Mutations at the interface of a minibinder for tetratricopeptide repeat protein 38

The target was tetratricopeptide repeat protein 38 from Clupeocephala, a large group of bony fishes; the sequence used here may be only one domain of it. Tetratricopeptide repeats are pairs of helices that stack side by side, and their surfaces often serve as docking sites for other proteins. Every structure and every binding effect described here was computed, and nothing was measured in a laboratory.

Target sequence: MIASSFRDCQAWKDEALPLSTSSNEASKLYDAILTQYVKWRNDETLGGIEGCISAIQTADPNFVMGHVISTGLELVATTSSPRLDERLASAVRRTVELASSQDISPREKLHVRAVELFSHGNCWFIFHALC

The binder was a 92-residue minibinder with four helices.

Starting binder sequence: GASAIEAMAEAFEEVAKELPDEDYAKLERLIGFLLLVAQSFPSDEFNDLVDEALDDDDDDDDDDEFSPEMRELIRSFLERVKELLDDDDDDD

Predicted starting complex, target first:
């Protein structure tokens, strides 16, 4: 259902940014979430960022980067510490555990590590992701 | 050249130096996550998306959830980081 202009699995791979999912729908939804975030604008025809997050979990509940983006956006939106929010802490833990159980790319591992570090208040997780 | 962390820290402090603590922390989180997201785009595509987000006219009602000042801060940060990292000073 998602627009063909977003990157499917092969398109991500063609740019040397492979995603660890076999679901073209999940890959396109991930692209749509990132695009809306960079533009600072929800696209209501896609159900906004939240609608795309819900759809990505349905399309591939084991897609690590789906969990990374969902958890990361919750961390960005909250003003409270993950230690005081058990749902956020649980989401971070699930993301890390799911990543450990799969053979994902080095870039995806760095994103998981960045989210984990961000959850501990380390605002300079950018260094780890860029390296 | 300066390390990427030093460049980002310098740019952020320049942009955020007068913000209240809550706004400072919020901007820090937004920018940090934006730069993580940037790794998922070719650099020219990312720059085009940022330009679209920052240079959209204000004709639309409400513009978005971000104030024009917050958008300018984010743009200033990104331009400063590119300047610090895109360098002729480090060529050898």
């Amino acid at each position: 259902m998602i627009a063909s202009s977003f990157r499917d699995c092969q398109a991500w791979k063609d740019e040397a940014l492979p995603l660890s999912t076999s679901s073209n729908e999940a890959s396109k939804l991930y692209d749509a979430i990132l695009t809306q975030y960079v533009k600072w604008r929800n696209d209501e025809t896609l159900g906004g960022i939240e609608g795309c997050i819900s759809a990505i979990q349905t399309a591939d509940p084991n897609f690590v980067m789906g969990h990374v983006i969902s958890t990361g956006l919750e961390l960005v939106a909250t003003t409270s510490s993950p230690r005081l929010d058990e749902r956020l802490a649980s989401a971070v833990r699930r993301t890390v555990e799911l990543a450990s159980s799969q053979d994902i790319s080095p870039r995806e591992k760095l994103h998981v590590r960045a989210v984990e570090l961000f959850s501990h208040g380390n605002c300079w997780f950018i260094f780890h992701a860029l390296c | 050249g300066a390390s990427a962390i030093e460049a980002m820290a310098e740019a952020f402090e320049e942009v955020a130096k007068e913000l209240p603590d809550e706004d400072y922390a919020k901007l820090e989180r937004l920018i940090g996550f934006l730069l993580l997201v940037a790794q998922s785009f070719p650099s020219d595509e990312f720059n085009d998306l940022v330009d679209e987000a920052l240079d959209d006219d204000d004709d639309d009602d409400d513009d978005d959830e971000f104030s024009p000042e917050m958008r300018e801060l984010i743009r200033s940060f990104l331009e400063r980081v590119k300047e610090l990292l895109d360098d002729d000073d480090d060529d050898d």

The site lay mostly on the target's helices and was rich in aromatic and greasy side chains. Target residues Leu34, Tyr37, Val38, Ile69, Leu73 and Val76 formed one nonpolar stretch, and His111, Phe118, Trp124, Phe125 and Phe127 formed another. Charged groups lay around them: Arg7, Lys39 and Arg41 were positive, Glu15 and Glu44 negative.

In the starting model, the binder's second helix supplied most of the contact. Binder Phe33 sat among target Tyr37, Ile69, Gly72, Leu73 and Val76, with Leu30, Leu34, Leu36 and Val37 alongside. Binder helix 1 touched target Trp124, helix 3 ran past Val38 and Lys39, and helix 4 reached Trp40. An aspartate-rich loop between helices 3 and 4 lay near target Arg41. Each variant below was compared with the running best, which at first was this starting design.

The first variant carried F41V, in the loop after binder helix 2. If F41V was made, the binder was predicted to bind the target far worse, so Phe41 stayed. Phe41 had rested against target Arg7 and Leu34. With valine the model could not place the complex dependably, so no new contacts can be read. A likely reason is that valine is smaller and has no aromatic ring to cover those two residues.

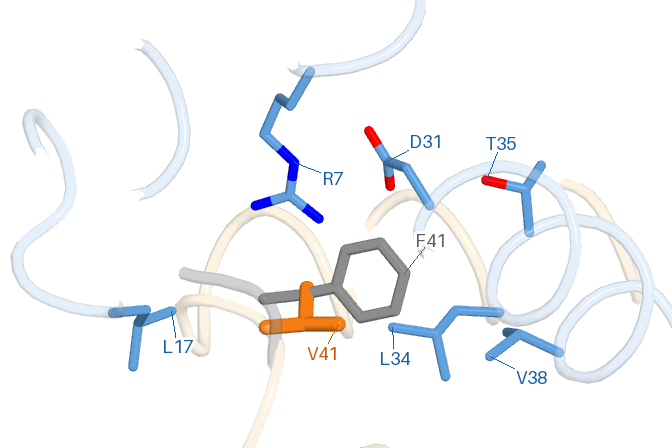
F41V on the binder, with the old side chain in gray, the new one in orange and target residues including Arg7 and Leu34 in blue. Here and below, any dashes link polar atoms that lie close in one sampled model; the text follows the consensus of the predictions, so the two can differ.

Next came D60A, in the acidic loop. With D60A introduced, binding to the target was predicted to stay about the same, and the running best was unchanged. Asp60 had formed a salt bridge with target Arg41, and alanine made no lasting contact. Asp56 and Asp64 also paired with Arg41 in the starting model, so Asp60 may have been partly redundant.

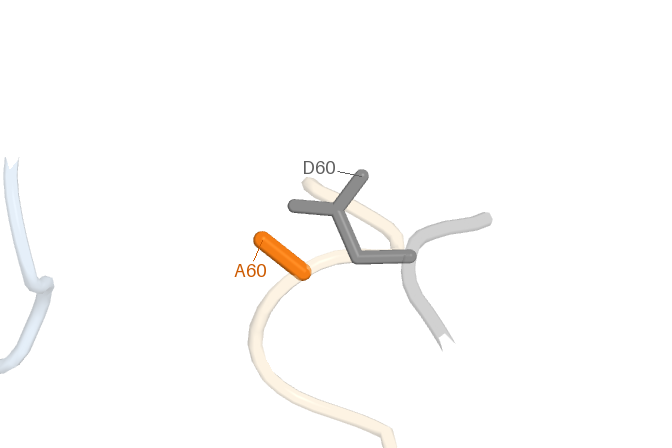
D60A in the binder's acidic loop, the old binder laid onto the new pose, with no target residue close enough to be drawn.

The third variant changed binder helix 2 with E28M. Predicted effect on affinity, E28M: strongly detrimental. Glu28 was kept. It had lain against target Cys123, and methionine touched both Cys123 and Trp124, so the local contact actually grew. Binder Arg29 lost its side-chain hydrogen bond to the backbone of Val76, but the contacts do not account for so large a drop. Losing a charged group at this position is one possible factor.

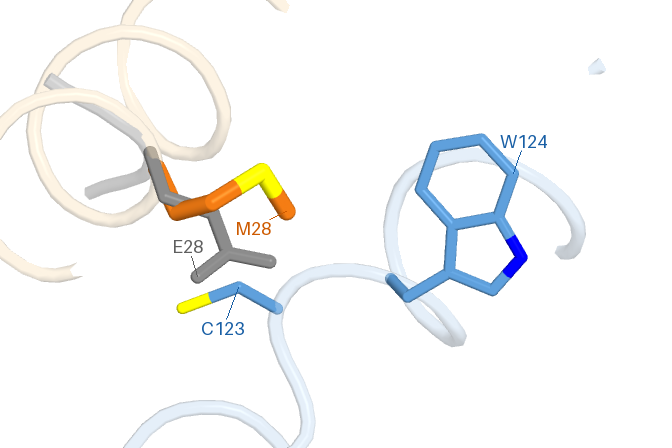
E28M on binder helix 2, beside target residues Cys123 and Trp124.

V50W placed a large aromatic residue on binder helix 3. If V50W was made, the binder was predicted to bind the target worse, and Val50 remained. Valine had only grazed target Val38, while tryptophan pressed firmly against it. Elsewhere, binder Ile74 lost its contact with target Trp40. The bulk of tryptophan may have cost more in its surroundings than it gained at Val38.

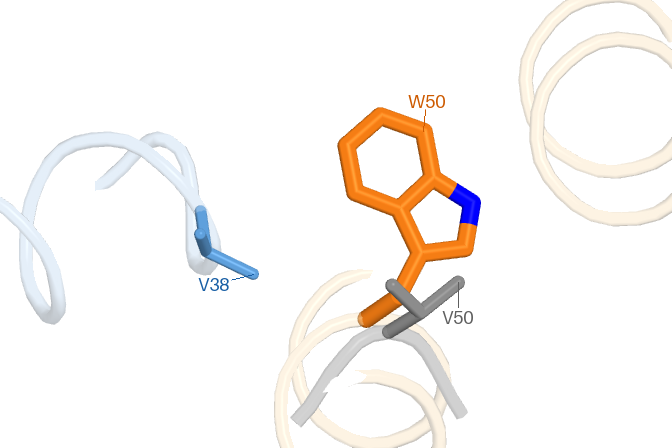
V50W on binder helix 3, beside target residue Val38.

A9V was a small change on binder helix 1. With A9V introduced, binding to the target was predicted to improve, and Val9 was carried forward in the new running best. Alanine had made no steady contact with the target. Valine reached target Trp124 and Phe127, and its extra nonpolar surface probably suited those two aromatic residues.

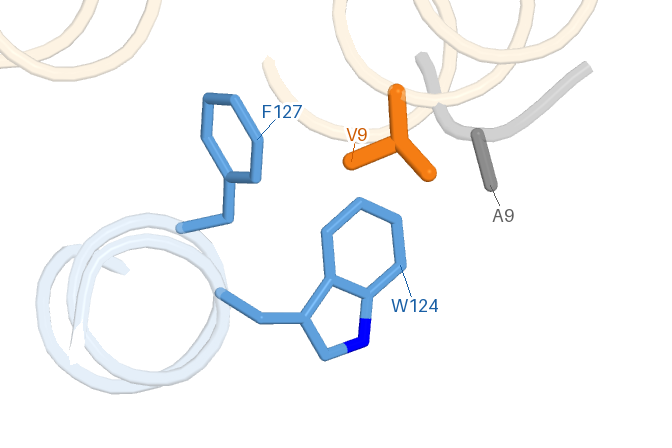
A9V on binder helix 1, the old binder laid onto the new pose, beside target residues Trp124 and Phe127.

L36I exchanged one greasy residue for another of the same size on binder helix 2. Predicted effect on affinity, L36I: detrimental. Leu36 stayed. Both side chains lay against target His111, and isoleucine also met Trp124. The backbone hydrogen bond from residue 36 to His111 disappeared, but D60A had lost the same bond without a predicted penalty, so that alone is a weak explanation. The different branching of isoleucine may have fitted less well.

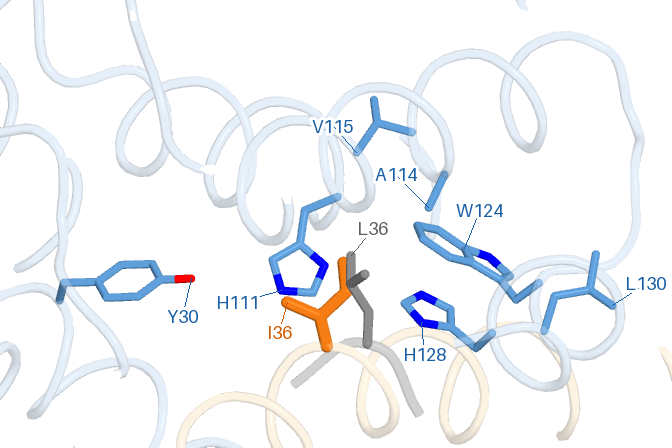
L36I on binder helix 2, with target residues including His111 and Trp124.

K26R kept a positive charge near the start of binder helix 2. If K26R was made, the binder was predicted to bind the target about equally well, and Lys26 was retained. Lysine had no steady contact, and arginine only brushed target Thr79. With the charge unchanged and so little contact made, a small effect is unsurprising.

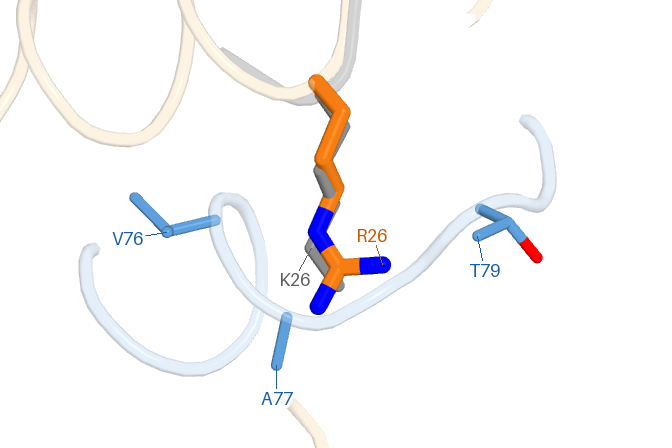
K26R on binder helix 2, near target residues Val76, Ala77 and Thr79.

D63S returned to the acidic loop. With D63S introduced, binding to the target was predicted to stay about the same, and Asp63 was kept. Aspartate had come only lightly near target Asn42, whereas serine formed a hydrogen bond with it. That bond may have added little because polar groups at an exposed edge can also bond with water.

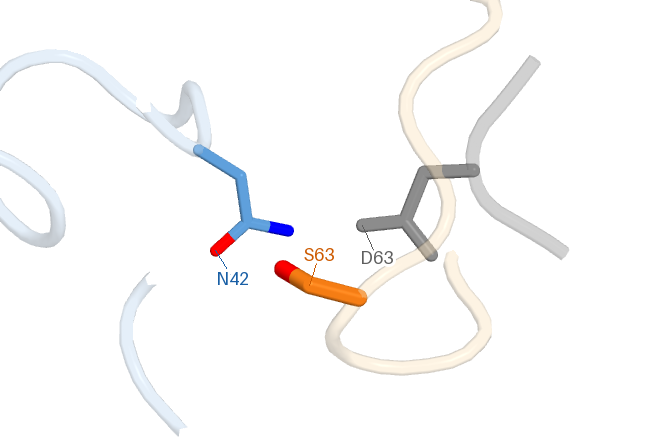
D63S in the binder's acidic loop, the old binder laid onto the new pose, beside target residue Asn42.

F41G tested the loop after binder helix 2 again, this time with no side chain at all. Predicted effect on affinity, F41G: strongly detrimental. Phe41 stayed. As with valine, its contacts with target Arg7 and Leu34 gave way to a model with no reliable placement. The missing aromatic bulk is again the simplest inference.

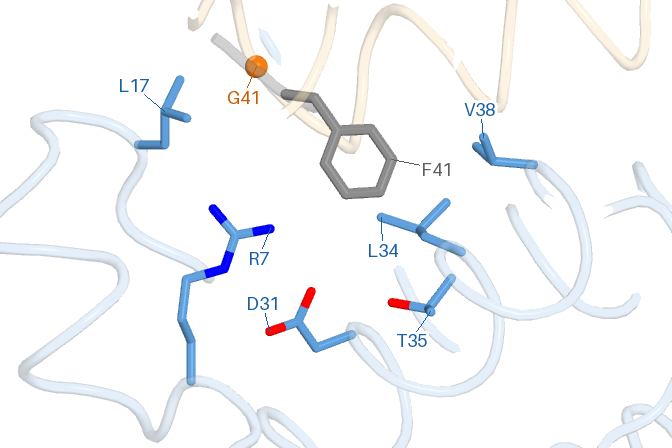
F41G in the loop after binder helix 2, with target residues including Arg7 and Leu34.

I74Y altered binder helix 4. If I74Y was made, the binder was predicted to bind the target better, and Tyr74 joined Val9 in the running best. Isoleucine had touched only target Trp40. Tyrosine lay against both Val38 and Trp40, and its side chain hydrogen-bonded to the backbone of Val38. Binder Met70 and Arg71 also gained contacts with Trp40. A side chain both aromatic and polar seems to have suited this spot.

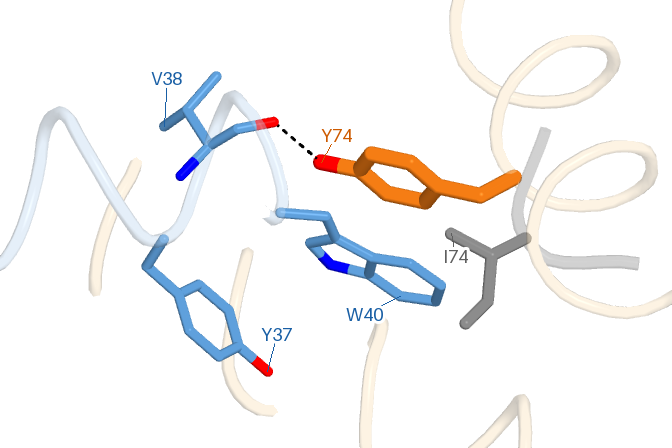
I74Y on binder helix 4, with target residues Tyr37, Val38 and Trp40.

G32R put a long, charged side chain on binder helix 2. With G32R introduced, binding to the target was predicted to stay about the same, so Gly32 was kept. Glycine had lightly touched target Trp124 and Phe125. Arginine lay along Phe118 and Trp124 and hydrogen-bonded to the backbone of Asn122. These contacts do not explain the flat result, though burying part of a charged group may have offset them.

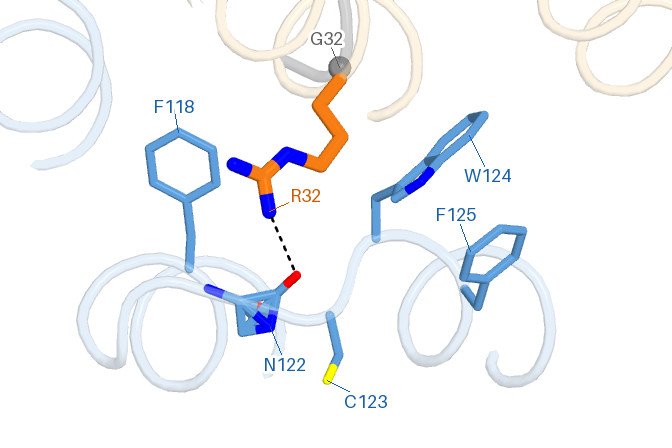
G32R on binder helix 2, with target residues including Phe118, Asn122 and Trp124.

Y74F removed just the hydroxyl group from the new tyrosine. Predicted effect on affinity, Y74F: detrimental. Tyr74 stayed. Phenylalanine still lay against target Trp40, but it lost both the hydrogen bond to the backbone of Val38 and the packing against Val38. Because the ring was kept, the hydroxyl group probably accounts for part of tyrosine's value here.

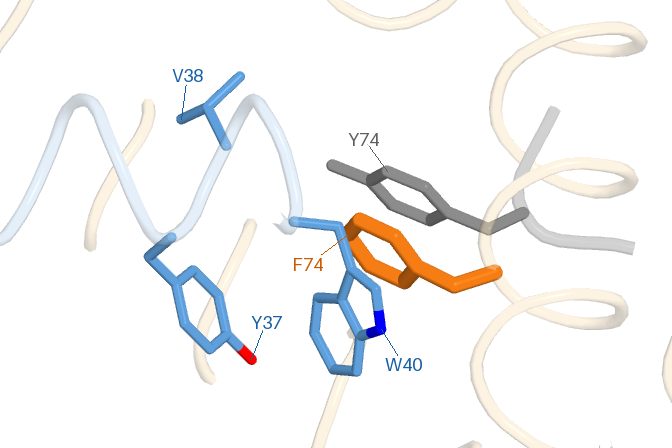
Y74F on binder helix 4, with target residues Tyr37, Val38 and Trp40.

P42K introduced a positive charge next to Phe41. If P42K was made, the binder was predicted to bind the target about equally well, and Pro42 remained. Both residues lay against target Glu15. Lysine has the opposite charge to Glu15, yet no salt bridge appeared in the model, which may be why the swap brought no gain.

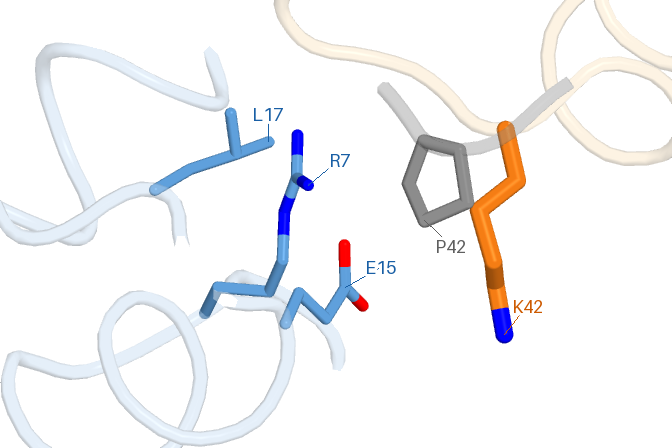
P42K in the loop after binder helix 2, with target residues Arg7, Glu15 and Leu17.

F41P was a further test of the loop position beside target Arg7 and Leu34. With F41P introduced, binding to the target was predicted to weaken greatly, and Phe41 stayed. Once more the model gave no trustworthy placement. Proline is nonpolar but lacks the aromatic ring, which fits the pattern seen with valine and glycine.

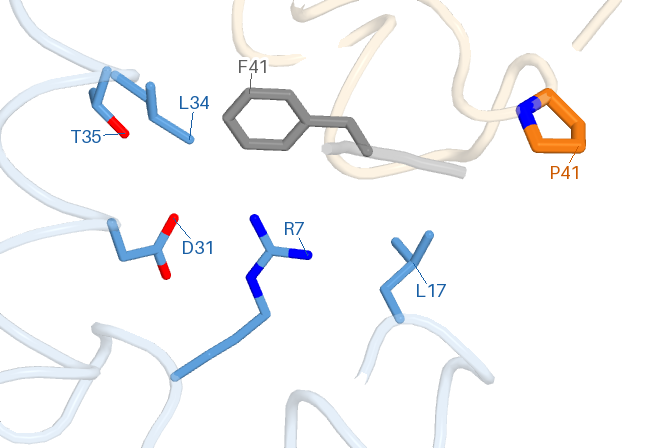
F41P in the loop after binder helix 2, the variant laid onto the earlier pose, with target residues including Arg7 and Leu34.

E28R reversed the charge at a position on binder helix 2 tested earlier with methionine. Predicted effect on affinity, E28R: beneficial. Arg28 joined Val9 and Tyr74 in the running best. Glutamate had lain against target Cys123 and Phe125, while arginine only skimmed Cys123. Elsewhere, binder Glu45 gained a salt bridge with target Arg7. The local contacts do not explain the gain, and whether the distant salt bridge contributed is uncertain.

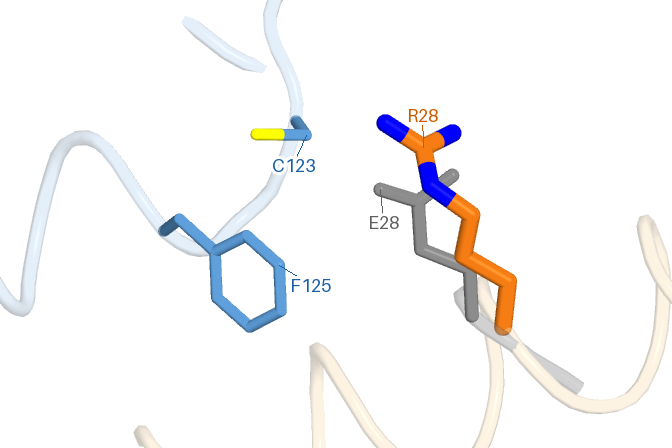
E28R on binder helix 2, beside target residues Cys123 and Phe125.

Y74V replaced the helix 4 tyrosine with a small, branched residue. If Y74V was made, the binder was predicted to bind the target far worse, and Tyr74 stayed. Valine kept some contact with target Trp40 but lost the packing and hydrogen bond at Val38. Valine lacks both the ring and the hydroxyl group, which may be why it fared worse than phenylalanine had.

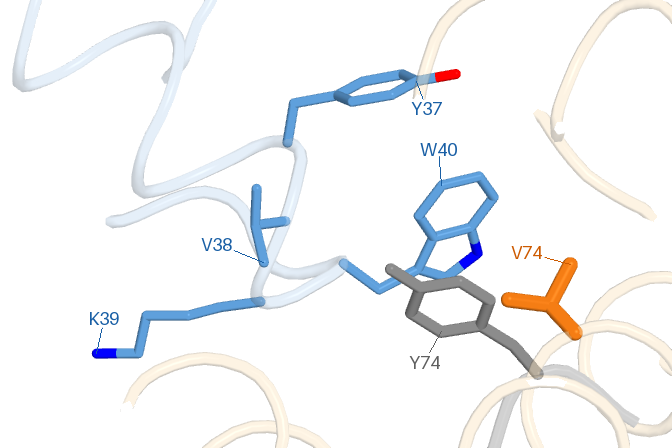
Y74V on binder helix 4, with target residues including Val38 and Trp40.

D63T put another small polar residue in the acidic loop. With D63T introduced, binding to the target was predicted to stay about the same, and Asp63 remained. Aspartate had been near target Glu44, which carries the same charge, and threonine merely brushed Asn42. Removing that repulsion had little predicted effect, perhaps because this edge is exposed to water.

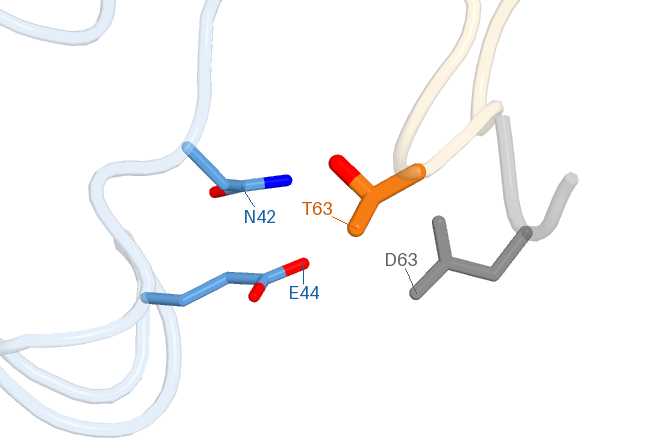
D63T in the binder's acidic loop, with target residues Asn42 and Glu44.

The overall best design therefore carried A9V, I74Y and E28R, and it was predicted to bind far better than the starting design.

Final binder sequence: GASAIEAMVEAFEEVAKELPDEDYAKLRRLIGFLLLVAQSFPSDEFNDLVDEALDDDDDDDDDDEFSPEMRELYRSFLERVKELLDDDDDDD

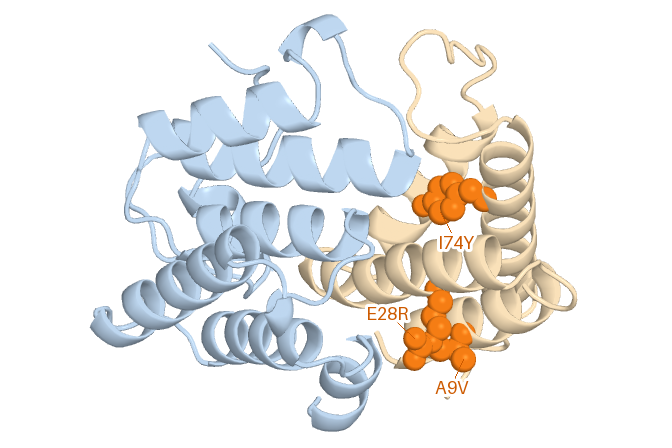
The whole final complex, with the target in pale blue, the binder in pale orange and the side chains changed from the start, at positions 9, 28 and 74, as orange spheres.

Taken together, the predictions favor a binder whose second helix fills the target's nonpolar groove. In the final model, binder Phe33 sat among Tyr37, Ile69, Leu73, Val76 and Trp124, with Leu30, Leu34, Leu36 and Val37 around it. Of these only Leu36 was tested, and even the closely similar isoleucine was predicted to be worse there.

The clearest demand was at binder position 41, where phenylalanine covered target Arg7 and Leu34. Valine, glycine and proline were all predicted to be far worse, so an aromatic residue is worth keeping. At position 74, the predictions favor tyrosine, which combines a ring for Trp40 with a hydroxyl group for the backbone of Val38; phenylalanine fell short and valine fell further. At position 9, a modest nonpolar side chain such as valine suited the aromatic patch around Trp124.

Position 28 favored arginine over glutamate and disfavored methionine, which points toward a charged side chain, although the contacts do not show why. Positions 26, 32, 42, 60 and 63 tolerated the changes tried, so they offered little to gain or lose.

The predictions also advise against forcing bulk onto helix 3 at position 50, and against judging a mutation by added contacts alone: methionine at 28, tryptophan at 50 and arginine at 32 all touched more of the target nearby without any predicted benefit.